# An antibody Fv against ribosomal protein uL29

The surface we are looking at is mostly helical. It belongs to uL29, a protein of the bacterial large ribosomal subunit. Our antibody Fv covers a short helix near the N-terminus, the turn after it, the start of the next helix, and a neighbouring stretch from the C-terminal end.

Here is the target: MKTNELRNLTTAEIEQKTKSLKEELFNLRFQLATGQLDNPTRIREVRKNIARAKTVLRERELGINNG

And here is the starting design: VH: EVQLVESGGGLVQPGGSLRLSCAASGFTLSKITMNWVRQAPGKGLEWVGEIKSKVLGGTTHYAESVKGRFTISRDDSKNSLYLQMNSLKTEDTAVYYCARLGYGYYPPGGEGGGSVPWGQGTTVTVSS VL: DIVMTQTPLSLSVTPGQPASISCKSSQSLVSEYGYSLLNWVLQKPGQSPQRLIYEASNRDSGVPDRFSGSGSGTDFTLKISRVEAEDVGVYYCMQDFPPHTFGQGTKLEIK

Predicted structure:
Amino acid sequence: MKTNELRNLTTAEIEQKTKSLKEELFNLRFQLATGQLDNPTRIREVRKNIARAKTVLRERELGINNG
Amino acid sequence: EVQLVESGGGLVQPGGSLRLSCAASGFTLSKITMNWVRQAPGKGLEWVGEIKSKVLGGTTHYAESVKGRFTISRDDSKNSLYLQMNSLKTEDTAVYYCARLGYGYYPPGGEGGGSVPWGQGTTVTVSS
Amino acid sequence: DIVMTQTPLSLSVTPGQPASISCKSSQSLVSEYGYSLLNWVLQKPGQSPQRLIYEASNRDSGVPDRFSGSGSGTDFTLKISRVEAEDVGVYYCMQDFPPHTFGQGTKLEIK
Repeated sequence: MKTNELRNLTTAEIEQKTKSLKEELFNLRFQLATGQLDNPTRIREVRKNIARAKTVLRERELGINNG
Repeated sequence: EVQLVESGGGLVQPGGSLRLSCAASGFTLSKITMNWVRQAPGKGLEWVGEIKSKVLGGTTHYAESVKGRFTISRDDSKNSLYLQMNSLKTEDTAVYYCARLGYGYYPPGGEGGGSVPWGQGTTVTVSS
Repeated sequence: DIVMTQTPLSLSVTPGQPASISCKSSQSLVSEYGYSLLNWVLQKPGQSPQRLIYEASNRDSGVPDRFSGSGSGTDFTLKISRVEAEDVGVYYCMQDFPPHTFGQGTKLEIK
């Protein structure tokens, strides 16, 4: 998911997506710790998407429009 | 120019079916969550349901009053949104709008972006 | 569902005078990251709705600066500093947590 795709979402949608990604990250870390993780690169992908979502939320907080 | 145009309204008997269309121009409909909102004669606005943007999985959610009777869909090749209404009741009589609700940067335009004017609506009358 | 309650339901204002419309929600509209997810929508006579204010206090493009929104939590206010004839219509508040819900509307008329 790219930053511009997140910018297309409403504020409520970005926040819900961030919450879902954080829940997924928690579950993936648990699976890694118990040797059950089938796709370890997914942790990196989820972390990147959380960072992107927080960037867009920060832009809206500051009033920065990066279209 | 960003525009939404609803169509497909008409007169239908209770228990009947009707399919509404919403054509989008000037922006890509699948990039945003779209909503149906209705307004009964002389009444306020009522949310009917949504279809989430493609990146959010295109899932649908409905007001309890229409759940199981109405289905929202999107055709990306036609840049169009649809509302299939089955088992219509007299209380479904309303002007139906498709709309973007909430704030996001897309579609671009104006100061700050994210504005999609509501269409003219399409009138559904359910009467015996 | 989050219940949205507007007061007054009708108001009549002399041109050039201020107007104020209240919207109260049954639950906090403050999101996890601190956004107030409340919108104001105007429906002029014979027209489709148009959004005026998003996220409690931000004017949409082309909305005159005589319109201002304020509030947080469960209590929100739309103010018009000097009412003009073109401001007549029905004002709705709407919350942006699905399932979306609207207030009953406030009809603004000119005396």

Each effect comes from comparing predicted interfaces, so structures and outcomes alike are computed rather than measured. Residues are numbered sequentially along each chain, without an antibody numbering scheme.

At the outset, the heavy chain meets target Glu13 and the stretch around Arg7 and Asn8. The light chain covers target Thr11, Ala12 and Glu15, and both chains reach target Arg60. Every variant is built on, and compared with, the best design so far, which we call the incumbent.

## Around the target's N-terminal helices

We begin in CDR-L3, where light-chain Asp96→Glu leaves the binder's predicted affinity essentially unaltered. The aspartate only grazes target Ala12, and the longer glutamate grazes Thr10 as well. Elsewhere, light-chain Tyr35 stops resting against target Arg60 and Glu61, and light-chain Leu37 draws away from target Thr11. The extra reach seems to buy nothing, and the aspartate stays.

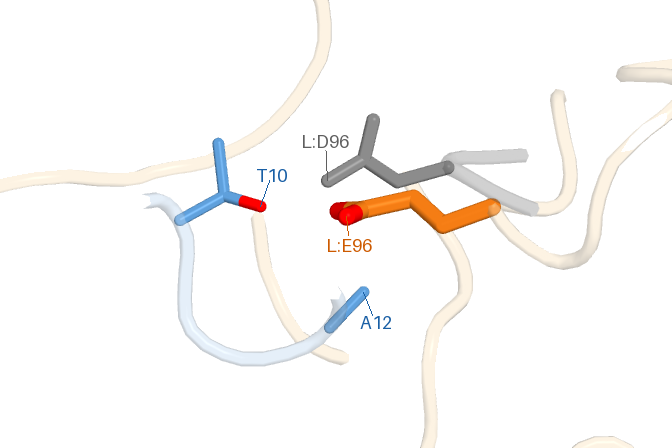
Light-chain Asp96→Glu beside target Thr10 and Ala12, with the old side chain in gray, the new one in orange and the target's residues in blue. Each close-up shows one of several predicted models, with close polar atoms joined by dashes; a bond that most other predictions lack is treated as absent in the text.

The variant pairing heavy-chain Arg100→Tyr with light-chain Glu32→Arg has a looser predicted grip than the incumbent. The original arginine, in CDR-H3, hydrogen-bonds to the backbone of target Asn8. The glutamate, in CDR-L1, bonds to target Glu15 through its own backbone, which an arginine could in principle do too. The new complex cannot be placed reliably, so we cannot say which mutation is responsible.

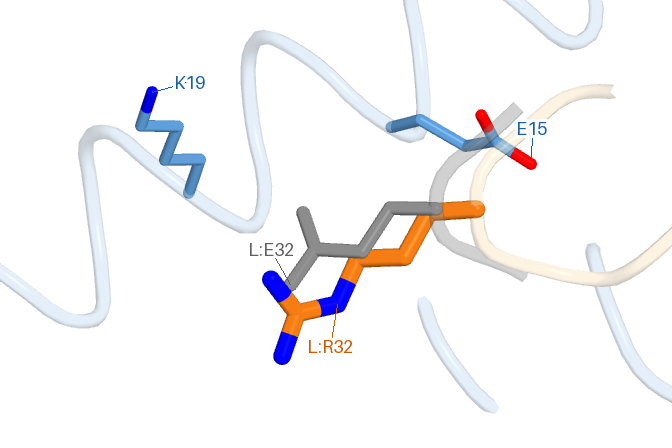
Light-chain Glu32→Arg, with target Glu15 and Lys19.

As long as heavy-chain Val55→Ile and light-chain Ser31→Asp are both included, the binder is expected to fall far short of the incumbent. The valine, in CDR-H2, lies against target Met1 and Glu5, while the serine, in CDR-L1, hydrogen-bonds to target Glu15. An aspartate there would set one negative charge against another. That is a plausible cause, but we have no dependable structure, and the bulkier isoleucine may contribute.

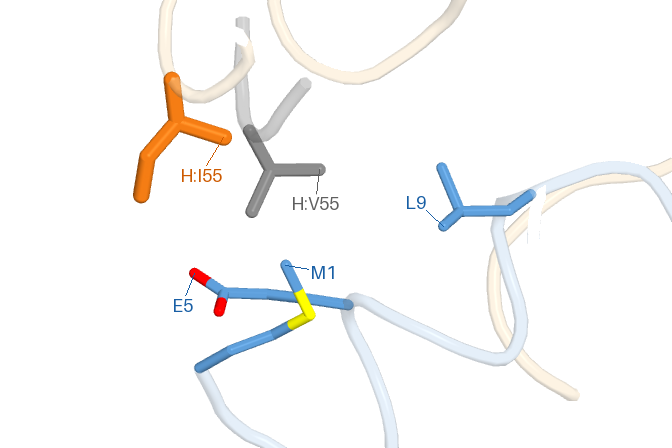
Heavy-chain Val55→Ile laid onto the earlier design's pose, near target Met1, Glu5 and Leu9.

With light-chain Tyr33→Lys and light-chain Glu55→Thr, predicted binding weakens sharply. The tyrosine, in CDR-L1, spreads over target Glu15, Thr18 and Leu57, with hydrogen bonds to Lys22 and, through its backbone, to Glu15. The glutamate, in CDR-L2, hydrogen-bonds to target Thr11. Lysine lacks a broad ring face and threonine has less reach, but the variant's pose is uncertain and we cannot separate their effects.

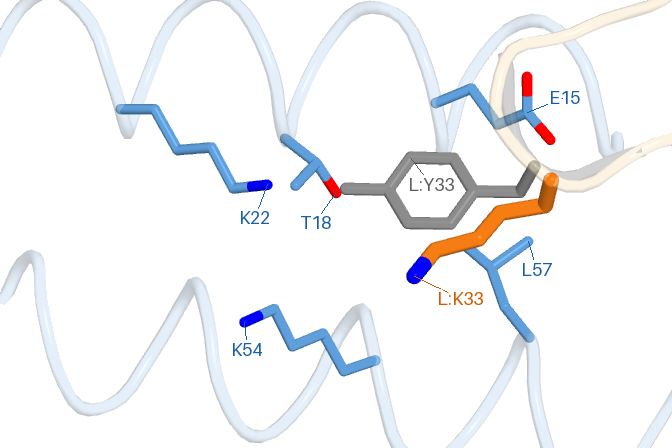
Light-chain Tyr33→Lys among target Glu15, Thr18, Lys22, Lys54 and Leu57.

## The turn at target Thr10

Together, heavy-chain Gly102→His and light-chain Leu37→Tyr greatly decrease the binder's predicted affinity. In the incumbent, the CDR-H3 glycine just brushes target Thr10, and the CDR-L1 leucine sits against target Thr11 and Ala12. Both mutations bring rings to the same small patch, so crowding is a reasonable guess, although no trustworthy pose emerges to show it.

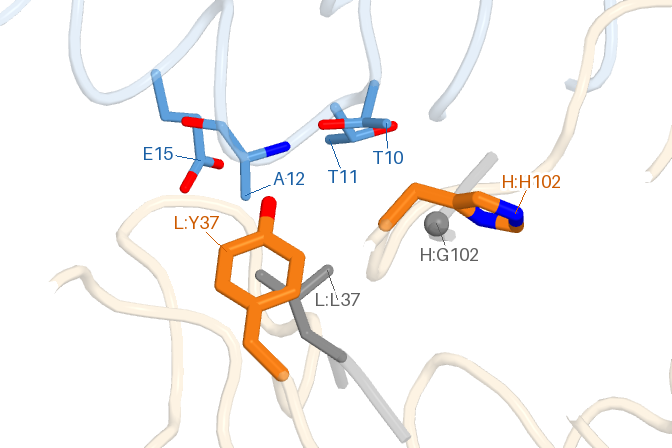
Light-chain Leu37→Tyr and heavy-chain Gly102→His around target Thr10, Thr11, Ala12 and Glu15.

Next door in CDR-H3, the heavy-chain Leu101→Tyr variant is predicted to hold the target more loosely than before. The leucine makes only glancing contact with target Thr10, and the tyrosine's placement is unresolved. The contacts do not explain this loss.

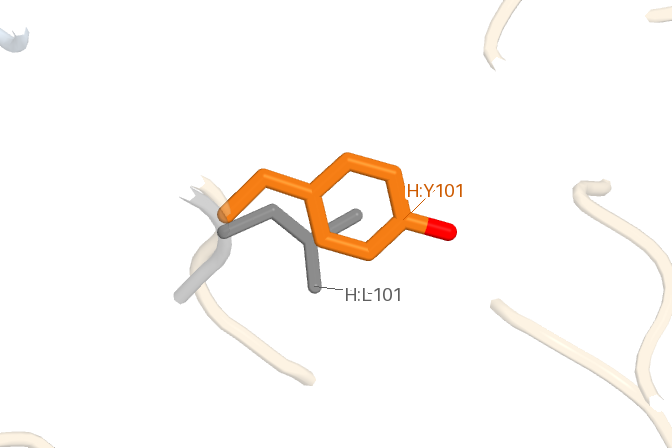
Heavy-chain Leu101→Tyr, with no target residue close enough to be drawn.

## The helix bearing target Glu13 and Glu15

Carrying heavy-chain Thr33→Tyr, the binder is expected to underperform the incumbent by a wide margin. This CDR-H1 threonine hydrogen-bonds to target Glu13. Tyrosine also offers a hydroxyl, but at the far end of a rigid ring. With no reliable model of the complex, we can only infer that it is too large for the threonine's place.

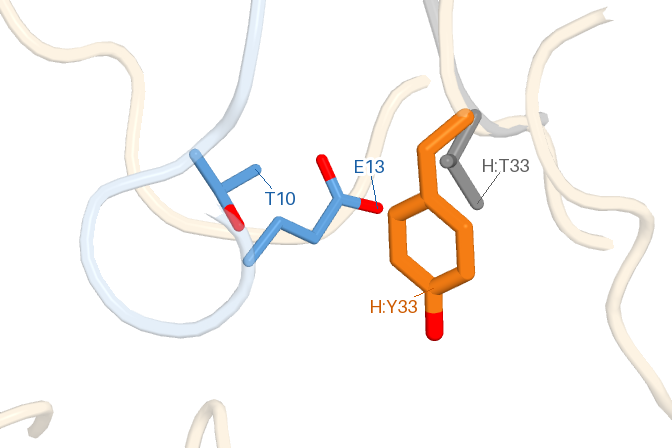
Heavy-chain Thr33→Tyr laid onto the earlier design's pose, beside target Thr10 and Glu13.

With light-chain Tyr33→Phe, predicted binding holds steady. The hydrogen bond to target Lys22 goes with the hydroxyl, while the ring still covers target Glu15, Thr18 and Leu57 and the backbone still bonds to Glu15. Other contacts shuffle: light-chain Tyr35 shifts from target Arg60 and Glu61 toward Leu57, and CDR-H3 gains hydrogen bonds to the target backbone at Arg60 and Asn66. The hydroxyl looks dispensable, but a tie leaves the incumbent in place.

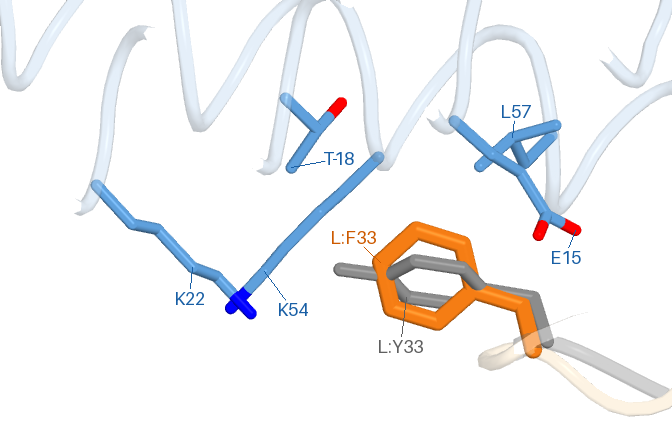
Light-chain Tyr33→Phe, with target Glu15, Thr18, Lys22, Lys54 and Leu57.

The heavy-chain Thr33→Lys mutation steeply lowers the binder's computed affinity. You might expect a lysine to turn the threonine's hydrogen bond with target Glu13 into a salt bridge, but heavy-chain Lys52 already supplies one. The variant has no well-defined pose; perhaps another long, positive side chain has no room there.

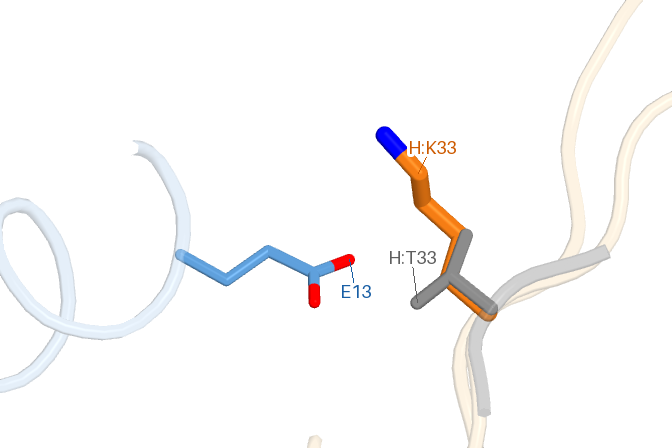
Heavy-chain Thr33→Lys laid onto the earlier design's pose, next to target Glu13.

## The heavy-chain loops, from target Thr10 to Arg60

The heavy-chain Gly102→Arg variant's modelled grip is far looser than before. Here the glycine that skims target Thr10 is changed alone, and again the complex cannot be placed with confidence. The position probably needs either glycine's small size or the backbone shapes that glycine permits.

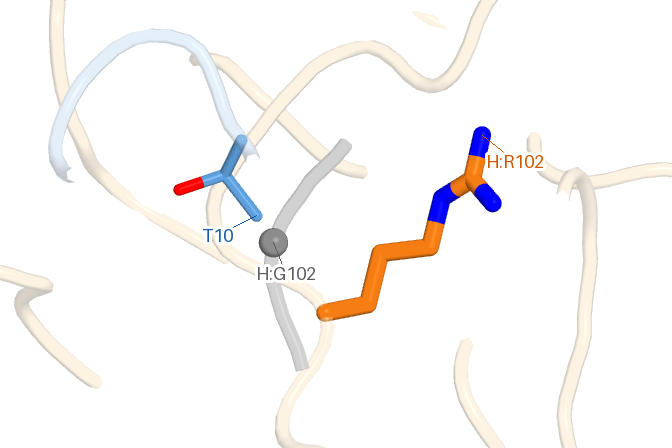
Heavy-chain Gly102→Arg beside target Thr10.

With heavy-chain Tyr105→Asp included, the binder is predicted to outbind the incumbent. The CDR-H3 tyrosine lies against target Arg7, Arg60 and Asn65 and hydrogen-bonds to the backbone of Ile64. Aspartate keeps the packing and the backbone-to-backbone hydrogen bond with target Arg7, gives up Ile64 and Asn65, and forms a salt bridge with Arg60. A smaller polar residue seems to suit this spot between arginines, though this comparison cannot separate size from charge. The variant becomes our incumbent.

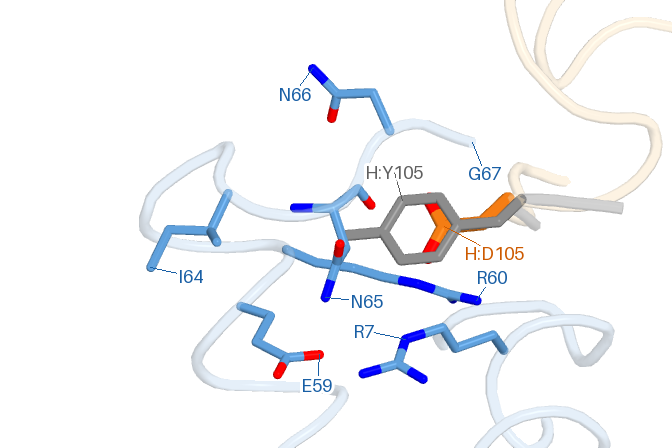
Heavy-chain Tyr105→Asp amid target residues including Arg7, Arg60, Ile64 and Asn65.

With heavy-chain Thr33→His, computed binding weakens greatly. Histidine can donate a hydrogen bond, but no credible pose shows it taking over the threonine's bond to target Glu13. Tyrosine, lysine and histidine differ widely in chemistry and are all larger than threonine, which points to size as the likely problem.

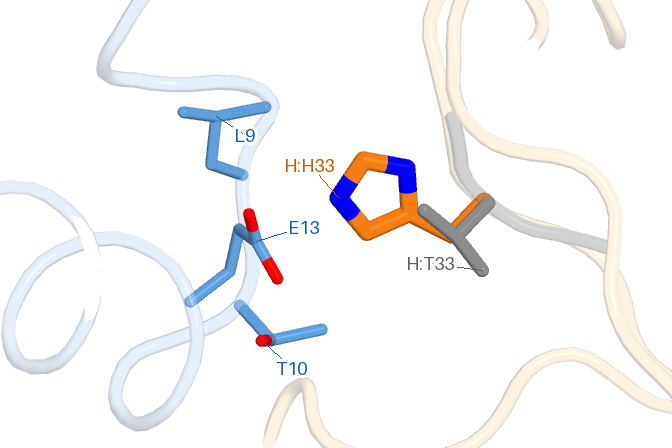
Heavy-chain Thr33→His near target Leu9, Thr10 and Glu13.

## Around target Thr11 and Leu9

In CDR-L2, light-chain Glu55→His greatly increases the binder's predicted affinity. Glutamate hydrogen-bonds to target Thr11; histidine does the same and also lays its ring against that residue. Light-chain Tyr33 gains contact with target Lys54 as well. Threonine has both a hydroxyl and a methyl group, so a partner offering hydrogen bonding and packing together plausibly suits it better. We carry this mutation forward.

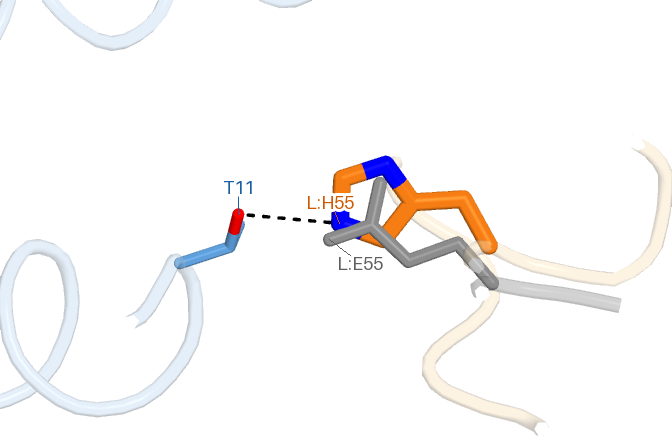
Light-chain Glu55→His beside target Thr11.

The heavy-chain Leu56→Phe variant has a looser predicted hold than the new incumbent. Leucine, in CDR-H2, nestles against target Leu9 and Glu13. Phenylalanine keeps those neighbours and reaches target Lys17 too, while light-chain Tyr35 loses its packing against target Arg60. The larger ring may nudge the fit elsewhere, so touching more residues locally is no guarantee of improvement. The leucine stays.

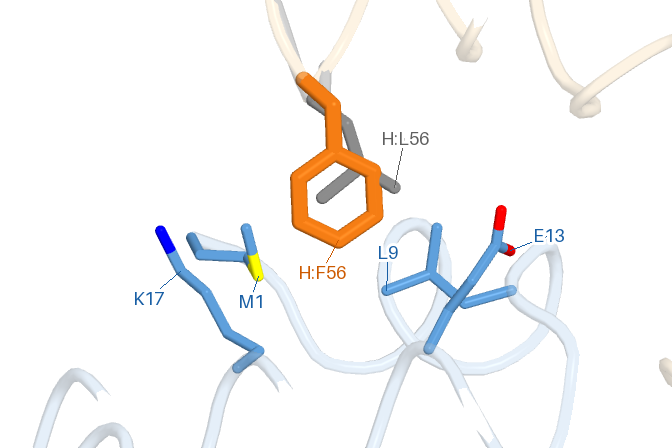
Heavy-chain Leu56→Phe, with target Met1, Leu9, Glu13 and Lys17.

As long as it carries heavy-chain Ser53→Ala and light-chain Tyr35→Phe, the binder is expected to outbind the incumbent. The CDR-H2 residue hardly meets target Leu9, as either serine or alanine. In CDR-L1, phenylalanine keeps the ring against target Thr11, Leu57, Arg60 and Glu61 but gives up the hydrogen bonds to the backbone of Leu57 and Glu61. Meanwhile, heavy-chain Ile32 settles against target Asn8.

Each mutation removes a hydroxyl, which may lower the cost of shedding water, but neither is tested alone and the credit belongs to the pair. Both join the incumbent.

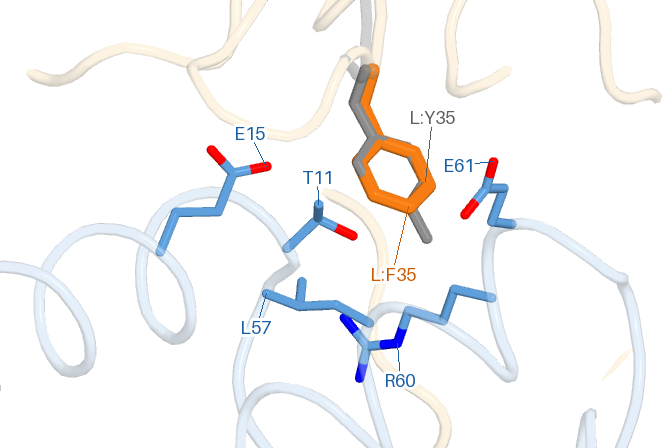
Light-chain Tyr35→Phe among target Thr11, Glu15, Leu57, Arg60 and Glu61.

## The polar contacts of CDR-H3 and CDR-L1

With heavy-chain Arg100→Lys, modelled binding stays about level. Arginine hydrogen-bonds to the backbone of target Asn8, whereas lysine keeps the positive charge but finds no lasting contact with the target. That bond apparently contributes little. The incumbent keeps its arginine.

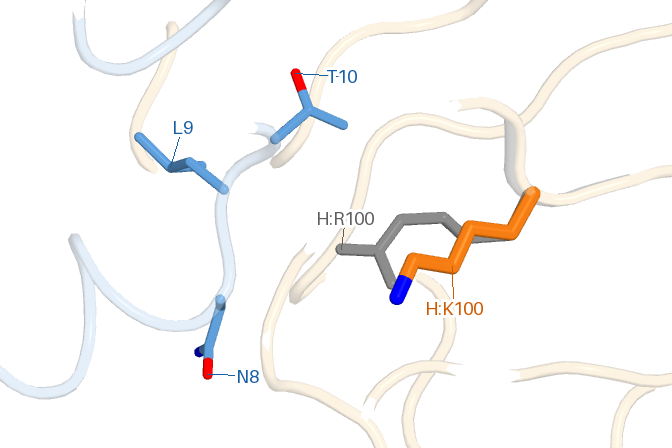
Heavy-chain Arg100→Lys near target Asn8, Leu9 and Thr10.

Tried on the present incumbent, light-chain Tyr33→Phe again makes no clear difference to predicted affinity. The ring keeps target Glu15, Thr18, Lys54 and Leu57, the backbone bond to Glu15 persists, and only the bond to Lys22 disappears. Seeing this in two backgrounds strengthens the inference that the hydroxyl is optional. With nothing gained, tyrosine remains.

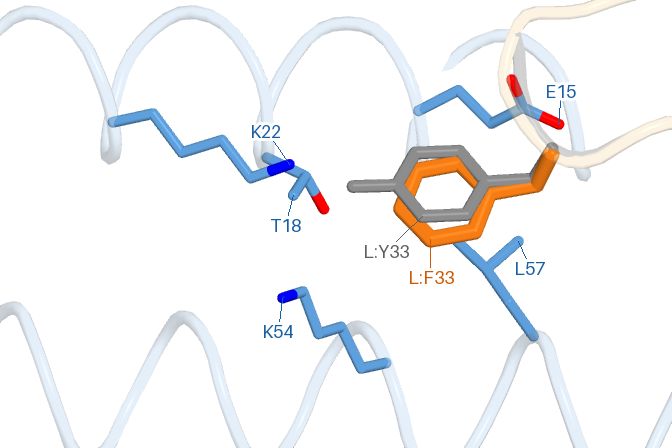
Light-chain Tyr33→Phe beside target Glu15, Thr18, Lys22, Lys54 and Leu57.

The heavy-chain Asp105→Gln variant's predicted grip is hardly tighter or looser than before. Glutamine preserves the backbone bond and packing with target Arg7, loses the salt bridge to Arg60, and hydrogen-bonds to the backbone of Asn65. So a negative charge does not appear essential. The new bond may compensate, or the earlier gain may owe more to removing the bulky tyrosine. Aspartate is retained.

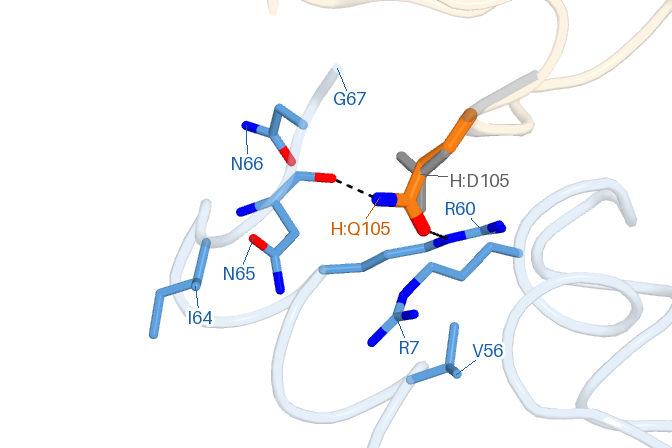
Heavy-chain Asp105→Gln amid target residues including Arg7, Arg60 and Asn65.

## The whole interface

The best design overall combines heavy-chain Ser53→Ala and Tyr105→Asp with light-chain Tyr35→Phe and Glu55→His. It is predicted to bind far better than the start, and its interface is modelled with confidence.

Here is its sequence: VH: EVQLVESGGGLVQPGGSLRLSCAASGFTLSKITMNWVRQAPGKGLEWVGEIKAKVLGGTTHYAESVKGRFTISRDDSKNSLYLQMNSLKTEDTAVYYCARLGYGDYPPGGEGGGSVPWGQGTTVTVSS VL: DIVMTQTPLSLSVTPGQPASISCKSSQSLVSEYGFSLLNWVLQKPGQSPQRLIYHASNRDSGVPDRFSGSGSGTDFTLKISRVEAEDVGVYYCMQDFPPHTFGQGTKLEIK

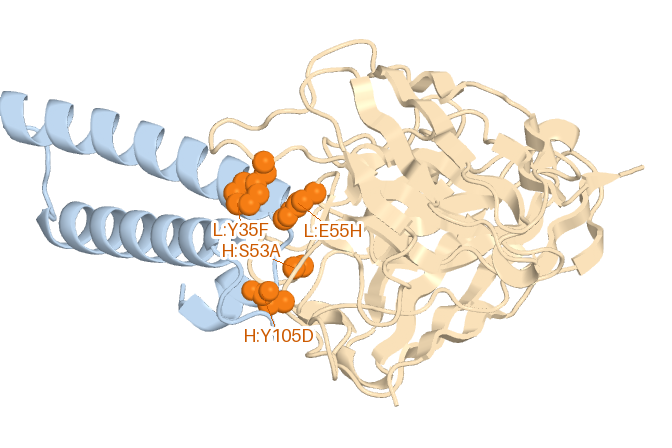
The whole final complex, with the target in pale blue, the binder in pale orange and the side chains that differ from the start as orange spheres.

So what does this target want? On the light chain, the predictions favor histidine at position 55, which both bonds to and rests against target Thr11 and gives the largest gain from a lone mutation. They favor aromatic rings at light-chain 33 and 35, spanning the target's helices from Glu15 to Leu57 and Glu61. Tyrosine or phenylalanine serves at 33, while the support for phenylalanine at 35 comes only in company with heavy-chain Ala53. Light-chain Ser31 and Leu37 complete this patch, though neither is varied alone.

On the heavy chain, the predictions favor keeping Thr33, Lys52 and Leu56 around target Glu13: a compact hydrogen-bond donor, a positive charge and a modest aliphatic side chain. At heavy-chain 105, they favor aspartate or glutamine, polar residues that preserve the backbone bond to target Arg7. Either arginine or lysine serves at heavy-chain 100.

What the predictions most consistently disfavor is added bulk near target Leu9, Thr10 and Glu13. That means avoiding large side chains at heavy-chain 33 and 102, and aromatic replacements for the leucines at heavy-chain 56 and 101.